Biochemist: A proline sits in a helix at this site, with a leucine beside it. What are we looking at?

Structural biologist: RNA-binding protein S4 from Actinomycetes, possibly just one domain, paired with a nanobody. Every structure and outcome here is computed, and nothing is measured.

Biochemist: The target sequence is: MARLDSWLWAVRMYKTRSMATAAVRGGHVRVDDKLAKASQHVVTGQKVRLRKEQDEKLLEVVDPTLEKRVGAPLAQAAYIDRTPEKPPPINEMTGRVAVRDRGTGRPTKRDRRAIEKLRGRD

The starting nanobody, numbered sequentially along its chain, is: EVQLQESGGGLVQAGGSLRLSCAASGSLFNILITGWYRQAPGKQREVVAVIQSSGNTDYVDSVKGRFTISRDNAKNTVYLQMNSLKPEDTAVYYCNVTYKGSVGGNEWGKGTLVTVSS

Computed backbone of the complex, before any changes:
Amino acid sequence: MARLDSWLWAVRMYKTRSMATAAVRGGHVRVDDKLAKASQHVVTGQKVRLRKEQDEKLLEVVDPTLEKRVGAPLAQAAYIDRTPEKPPPINEMTGRVAVRDRGTGRPTKRDRRAIEKLRGRD
Amino acid sequence: EVQLQESGGGLVQAGGSLRLSCAASGSLFNILITGWYRQAPGKQREVVAVIQSSGNTDYVDSVKGRFTISRDNAKNTVYLQMNSLKPEDTAVYYCNVTYKGSVGGNEWGKGTLVTVSS
């Protein structure tokens, strides 16, 4: 079993081990929804969540034994990328949020027309 | 649905050879990578060899020069030729395919046991 920071470097999530350690210590990495420690070891099946700038990745650990950086094909094989595809930013939120009044759960006919105009405008 | 079935495992003396097969059935669209993995008793699963959809291969250092991964697209089968086997190669061997979709997905085989006696 590899240390989390070594593993993240090994599977090419960070360019250097120091960057991986800094990311873990800086609170940008969670394992099974808990804030990670750099010294903890990875185990098959763990869910590793990375926050990198404006991006987020969710990885399921497959091979927790990699401690040294490997080529891209092996790195890709050491985890399963479970990251959901990002939704369309504006249309999906407008369609769900703009029509809902708290407590009713159902939009009025007028609210529905406003949503249809927004979706049609792009 | 994709189903994977490994075969070709067995008992072999050190220095011997085995060829593993991973036959796939069902729809295999958007395959990113196919790989062989192994898990020895009491140990974690580790990657052994991979083949990308492009045909590019890679191997962990412990098997380089001894193992060869290959693919027969007409049969939807991936092979692992294992030569110069050592007792430390003893494990259950699994194949896995990873594919692209709205959320990344994968399928595992049931595994085939390889035992290498000293």

How does the model place it?

Structural biologist: CDR1 and CDR2 meet the target's helical Pro73 and Leu74. Framework Tyr37 hydrogen-bonds to the backbone of target Ala77, and the backbone of framework Val47 to target Asp63. CDR3 reaches Ile80 on a target strand.

Biochemist: What does I33L/N56T do, in CDR1 and CDR2?

Structural biologist: It ranks far higher and becomes the parent sequence. Ile33 lies against target Pro73, whereas Leu33 rests on Gln76 and Ala77, perhaps because its later branch point suits the helix. Thr56 grazes Pro73, where Asn56 has no stable contact. Binder Val50 also gains Ala77, and Gln52 hydrogen-bonds to Gln76. Neither edit can take sole credit.

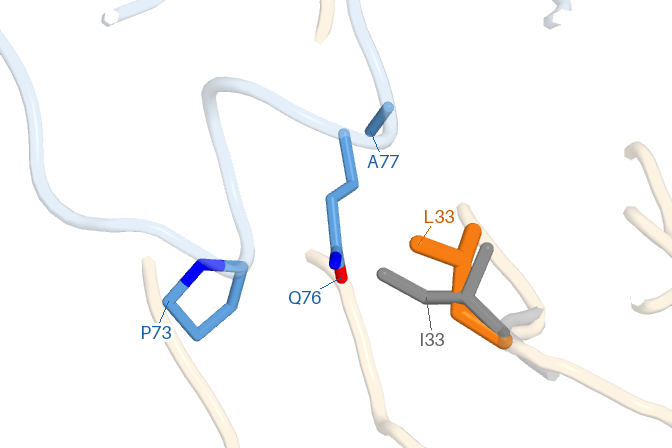
I33L near target Pro73, Gln76 and Ala77, with the old side chain gray, the new orange and target residues blue. The close-ups each come from a single predicted structure, whose polar contacts are dashed; the description keeps to bonds found in a majority of the models.

Biochemist: And G101A, in CDR3?

Structural biologist: That is predicted to be strongly deleterious. Gly101 only brushes target Asp81, yet with alanine the model cannot place the nanobody confidently. The loop may need a backbone shape that glycine allows.

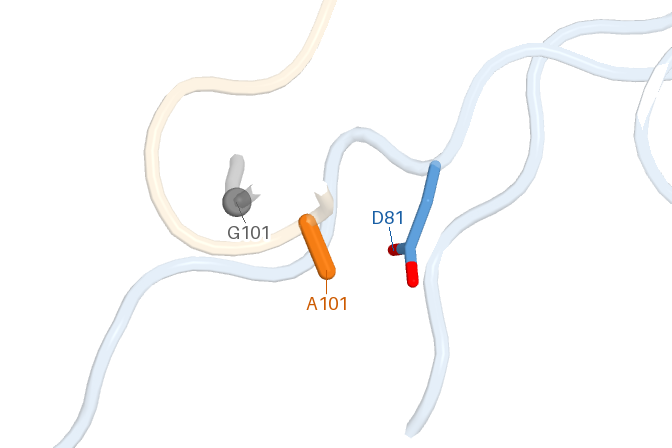
G101A overlaid on the earlier pose, near target Asp81.

Biochemist: How about L33K/V50I, in CDR1 and CDR2?

Structural biologist: It ranks level, so the parent sequence stays. Lys33 only skims target Gln76 and Ala77, and Ile50 keeps Pro73 but loses Leu74 and Ala77. The thinner packing doesn't explain the unchanged ranking.

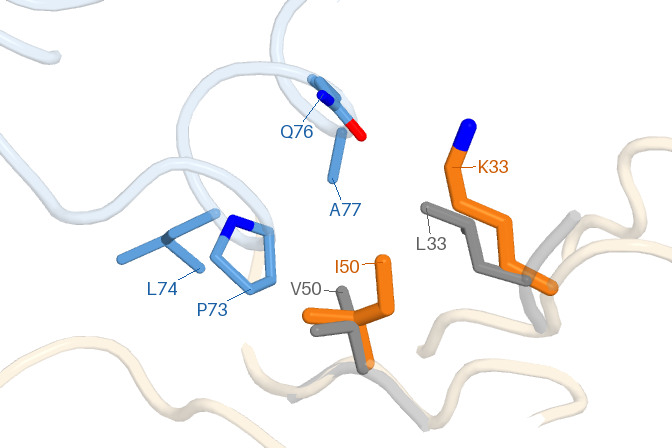
L33K/V50I beside target Pro73, Leu74, Gln76 and Ala77.

Biochemist: What happens with L33T/S102L, in CDR1 and CDR3?

Structural biologist: The variant is far less likely to bind, by the model. No reliable pose emerges. Threonine may be too short to replace Leu33 on the target helix, or leucine may disturb the loop where Ser102 skirts target Asp81 through Glu85.

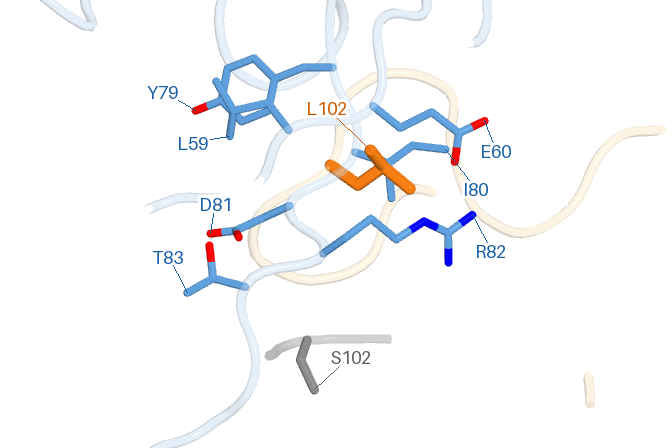
S102L overlaid on the earlier pose, near target Tyr79 through Thr83.

Biochemist: Take T56A/D58L, both in CDR2.

Structural biologist: That makes a much poorer predicted binder. The nanobody sits differently, and neither new residue keeps a lasting contact. In the parent sequence, Thr56 grazes target Pro73 and Asp58 presses on Pro73 and Leu74, so a greasier side chain is no automatic match for these nonpolar neighbors.

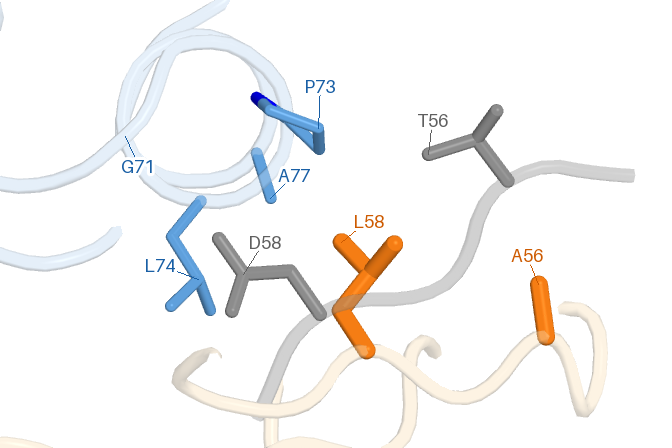
T56A/D58L with target Gly71, Pro73, Leu74 and Ala77.

Biochemist: What of Y59H/N106Q, in CDR2 and CDR3?

Structural biologist: The pair is predicted to be beneficial and is carried forward. Gln106, one methylene longer, settles on target Ile80, which Asn106 doesn't hold steadily in the parent sequence. His59 brushes target Leu74 as tyrosine does. Binder Val60 gains Leu74 while Val50 loses Ala77. The extra reach may help, but this round cannot separate the edits.

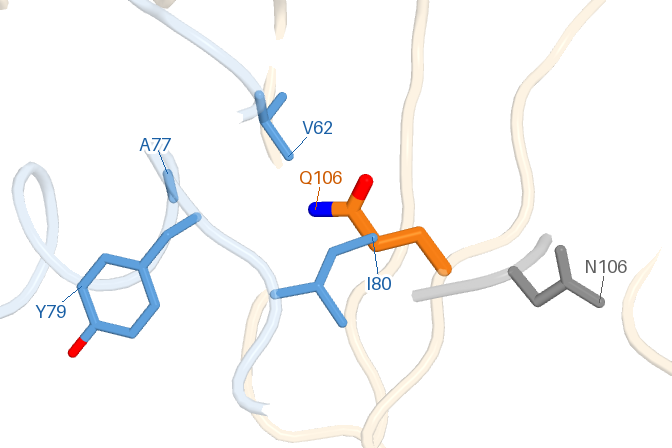
N106Q near target Val62, Ala77, Tyr79 and Ile80.

Biochemist: And V50I by itself?

Structural biologist: It ranks far lower. Val50 nestles against target Pro73 and Leu74, while isoleucine leaves the placement uncertain. An extra methyl group could crowd the helix, but the same edit is tolerated alongside Lys33 in the earlier background, so any crowding must depend on context.

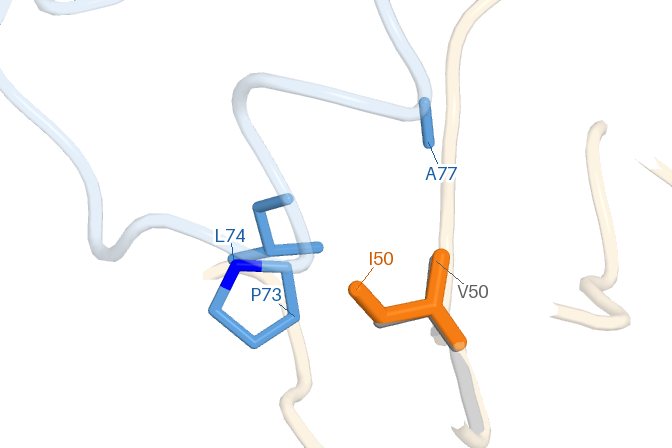
V50I overlaid on the earlier pose, by target Pro73, Leu74 and Ala77.

Biochemist: Where does D58S/V103T land, in CDR2 and CDR3?

Structural biologist: Much lower in the ranking, with no trustworthy pose. Asp58 lies on target Pro73 and Leu74, whereas Val103 hardly meets Arg82. That makes the shorter Ser58 the likelier cause, though it isn't isolated.

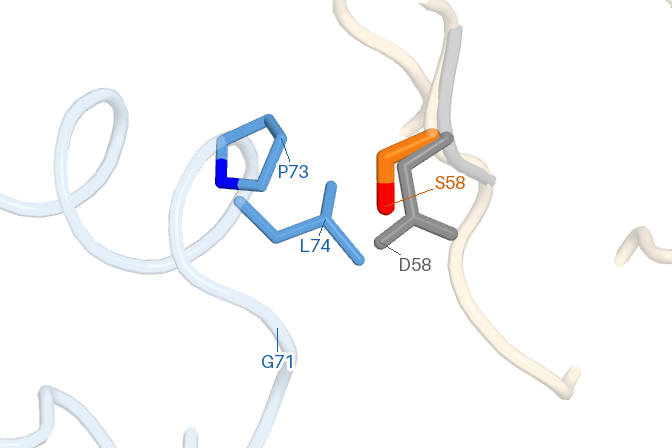
D58S overlaid on the earlier pose, near target Gly71, Pro73 and Leu74.

Biochemist: What about L33A/S102Y?

Structural biologist: The model finds it less likely to bind. Tyr102 improves on serine's glancing contacts, resting on target Pro84 and forming a backbone-to-backbone hydrogen bond with Glu85, and binder Val50 regains Ala77. But Ala33 loses leucine's hold on target Gln76 and Ala77, which may outweigh those gains.

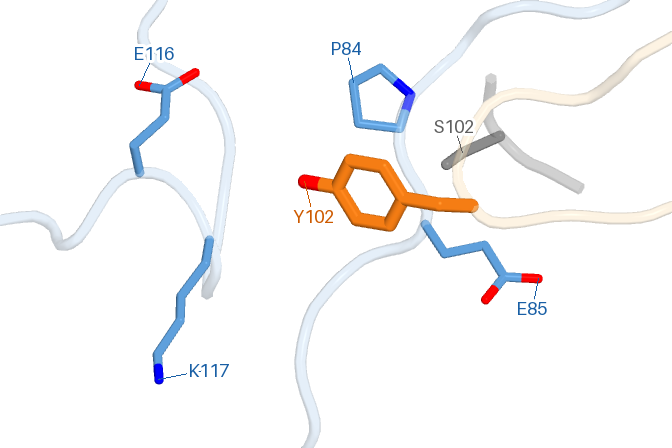
S102Y with target Pro84, Glu85, Glu116 and Lys117.

Biochemist: How does D58G/G101F fare?

Structural biologist: It is a far poorer predicted binder. Lacking a side chain, Gly58 merely grazes target Pro73 and Leu74, and Phe101 loses glycine's faint contact with Asp81. The nanobody shifts, its Gln44 leaving target Pro64 and its Val60 leaving Leu74. Either edit could be responsible.

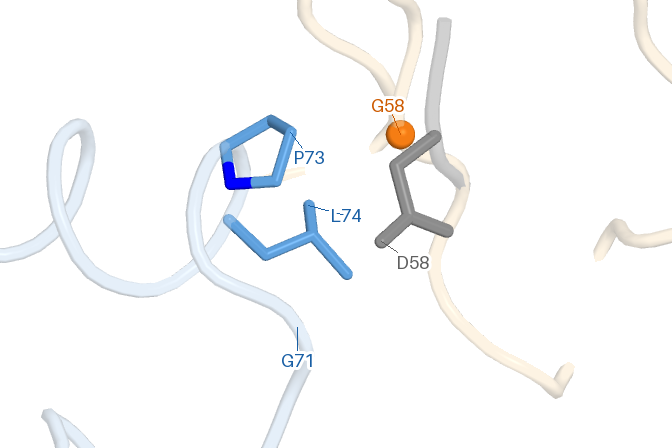
D58G beside target Gly71, Pro73 and Leu74.

Biochemist: And G104K/Q106N, both in CDR3?

Structural biologist: Together they are predicted to be neutral, and the parent sequence stands. Lys104 only brushes target Arg82, as glycine does. Asn106 reaches target Ile80 here too, which weakens the idea that glutamine's length is needed.

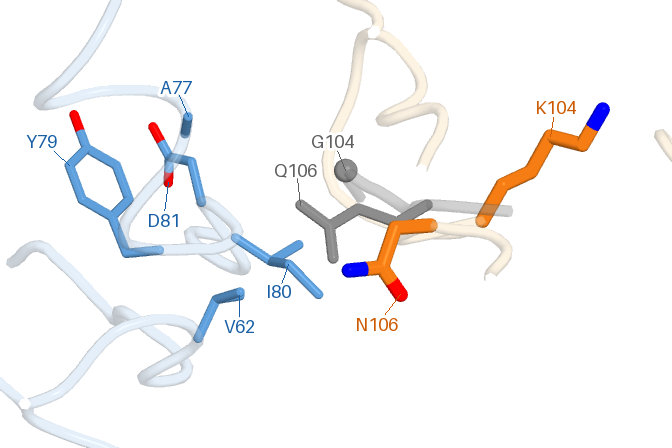
G104K/Q106N near target Ala77, Tyr79, Ile80 and Asp81.

Biochemist: What comes of L33I/Q52L, in CDR1 and CDR2?

Structural biologist: A steep drop in rank. Ile33 keeps target Ala77 but loses Gln76, while Leu52 adds Gln76 to its Pro73 contact. The pose moves, with binder Val50 gaining Ala77 and Gln44 losing Met1. Isoleucine's shape may fit less well, or the loss of an amide able to hydrogen-bond may matter.

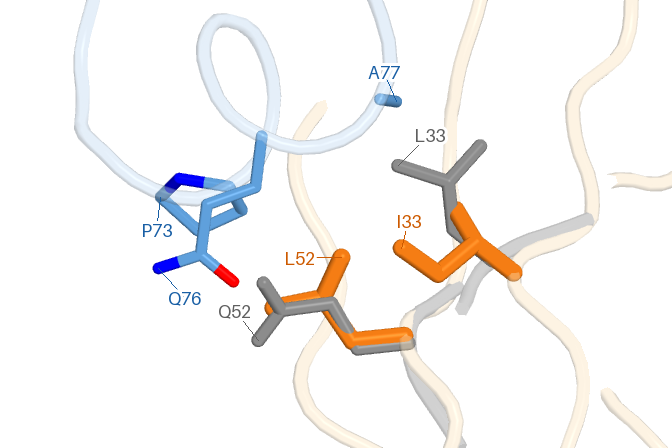
L33I/Q52L against target Pro73, Gln76 and Ala77.

Biochemist: Consider G104P.

Structural biologist: It ranks about the same and isn't kept. Where glycine just grazes target Arg82, the backbone of Pro104 hydrogen-bonds to it, but binder Asp58 loses Pro73. Accepting rigid proline suggests that this position doesn't need glycine's flexibility.

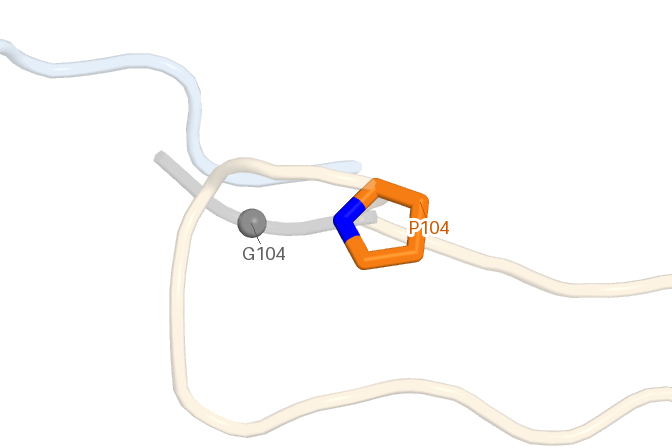
G104P, with no target residue near enough to draw.

Biochemist: What does T98I do, in CDR3?

Structural biologist: This edit is predicted to be beneficial and joins the parent sequence. Thr98 has no stable partner, whereas Ile98 packs against target Ala77, as binder Val50 now does again. Replacing a hydroxyl with an ethyl group plausibly completes a nonpolar cover over that small alanine.

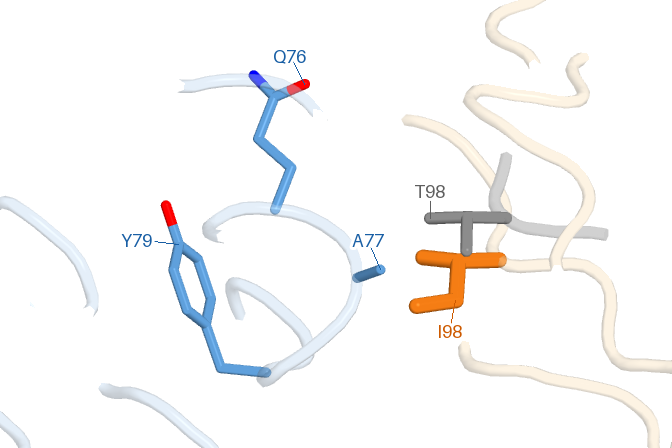
T98I near target Gln76, Ala77 and Tyr79.

Biochemist: And V103Q?

Structural biologist: Neutral, by the model, so valine stays. Both side chains make only slight contact with target Arg82, which suggests that polarity matters little at this edge.

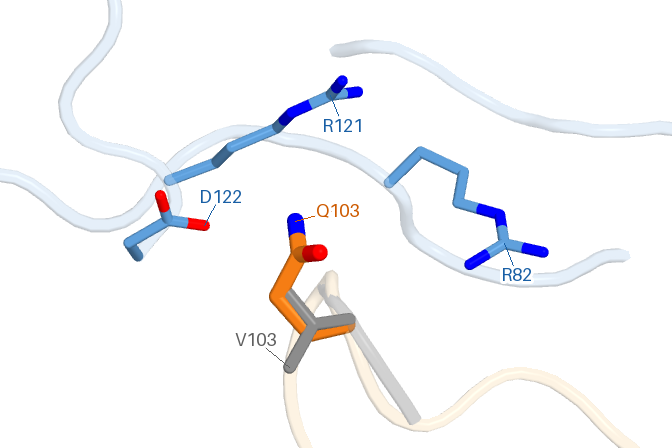
V103Q with target Arg82, Arg121 and Asp122.

Biochemist: How does H59Y compare?

Structural biologist: The rank hardly moves, and histidine is retained. Either ring just skims target Leu74. Histidine therefore seems dispensable here, leaving the earlier gain from Y59H/N106Q without a clear explanation.

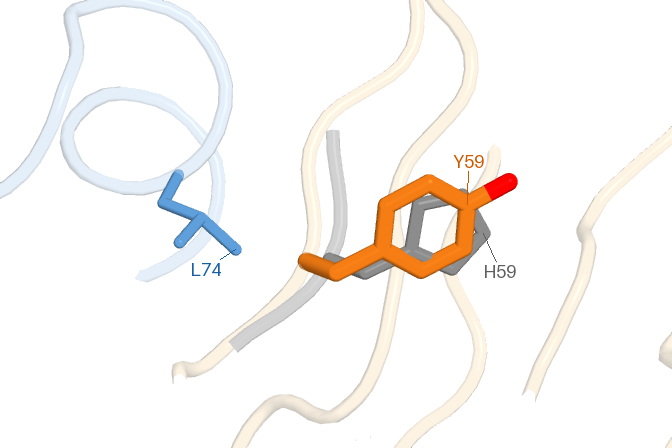
H59Y beside target Leu74.

Biochemist: What about T56S/I98T?

Structural biologist: It is a poorer predicted binder. Ser56 loses threonine's light touch on target Pro73, and Thr98 gives up Ala77. Undoing the beneficial T98I could account for that, though serine may contribute.

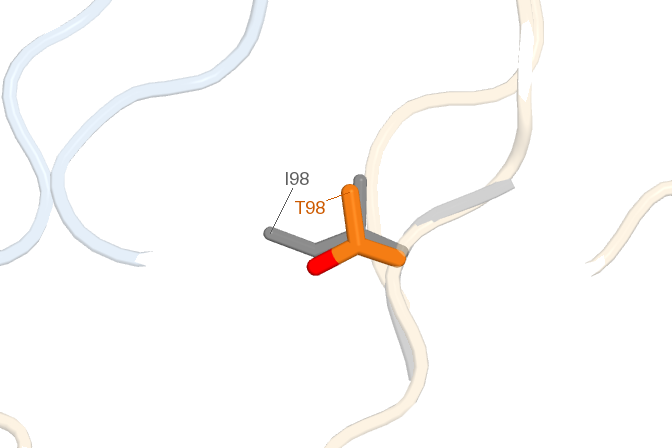
I98T, with no target residue within drawing range.

Biochemist: And D58N?

Structural biologist: It is predicted to be severely deleterious. Asn58 still lies on target Pro73 and Leu74, but the nanobody adopts a different pose. Asparagine is nearly aspartate's size, so the carboxylate itself may matter, although the contacts show no charged partner to explain why.

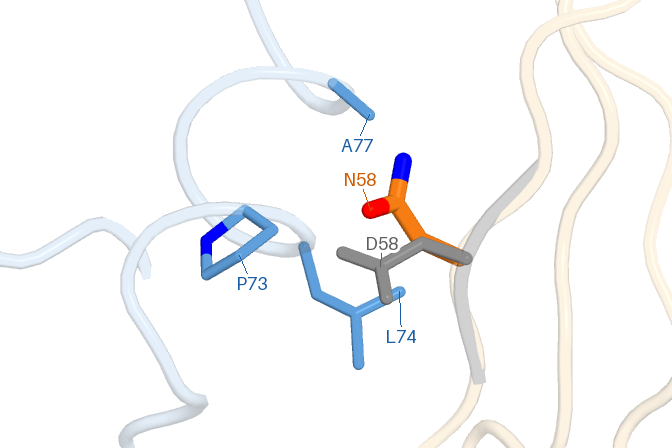
D58N near target Pro73, Leu74 and Ala77.

Biochemist: Which design comes out best overall?

Structural biologist: The one carrying I33L/N56T/Y59H/T98I/N106Q. It ranks far above the start and has a confidently predicted interface.

Its sequence is: EVQLQESGGGLVQAGGSLRLSCAASGSLFNILLTGWYRQAPGKQREVVAVIQSSGTTDHVDSVKGRFTISRDNAKNTVYLQMNSLKPEDTAVYYCNVIYKGSVGGQEWGKGTLVTVSS

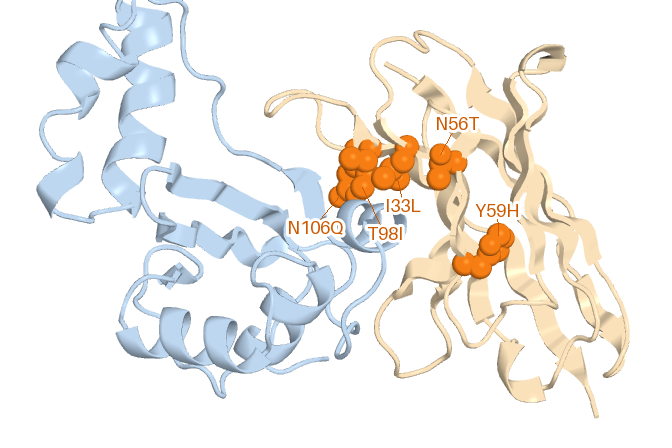
The final complex, with the target pale blue, the binder pale orange and side chains that differ from the start as orange spheres.

Biochemist: So what does this target want from a binder?

Structural biologist: The predictions favor close, mostly nonpolar packing on its helix. Binder Leu33 covers Gln76 and Ala77, Ile98 adds hydrophobic bulk at Ala77, and compact Val50 meets Pro73, Leu74 and Ala77. Polar residues belong there too: Gln52 hydrogen-bonds to Gln76, and Asp58 lies on Pro73 and Leu74.

The framework, never edited, supplies much of the remaining contact. Its Tyr37 and Trp108 lie on target Val62, Gln44 on Met1 and Pro64, and Val47 and Val60 on Leu74, with Tyr37 and Val47 keeping their hydrogen bonds. In CDR3, either amide side chain at 106 can reach target Ile80, while positions 103 and 104 tolerate some variety.

The model argues against replacing the binder's Asp58 or Gly101, or enlarging Val50 on its own. Shortening Leu33 also looks risky, though that evidence comes only from paired edits.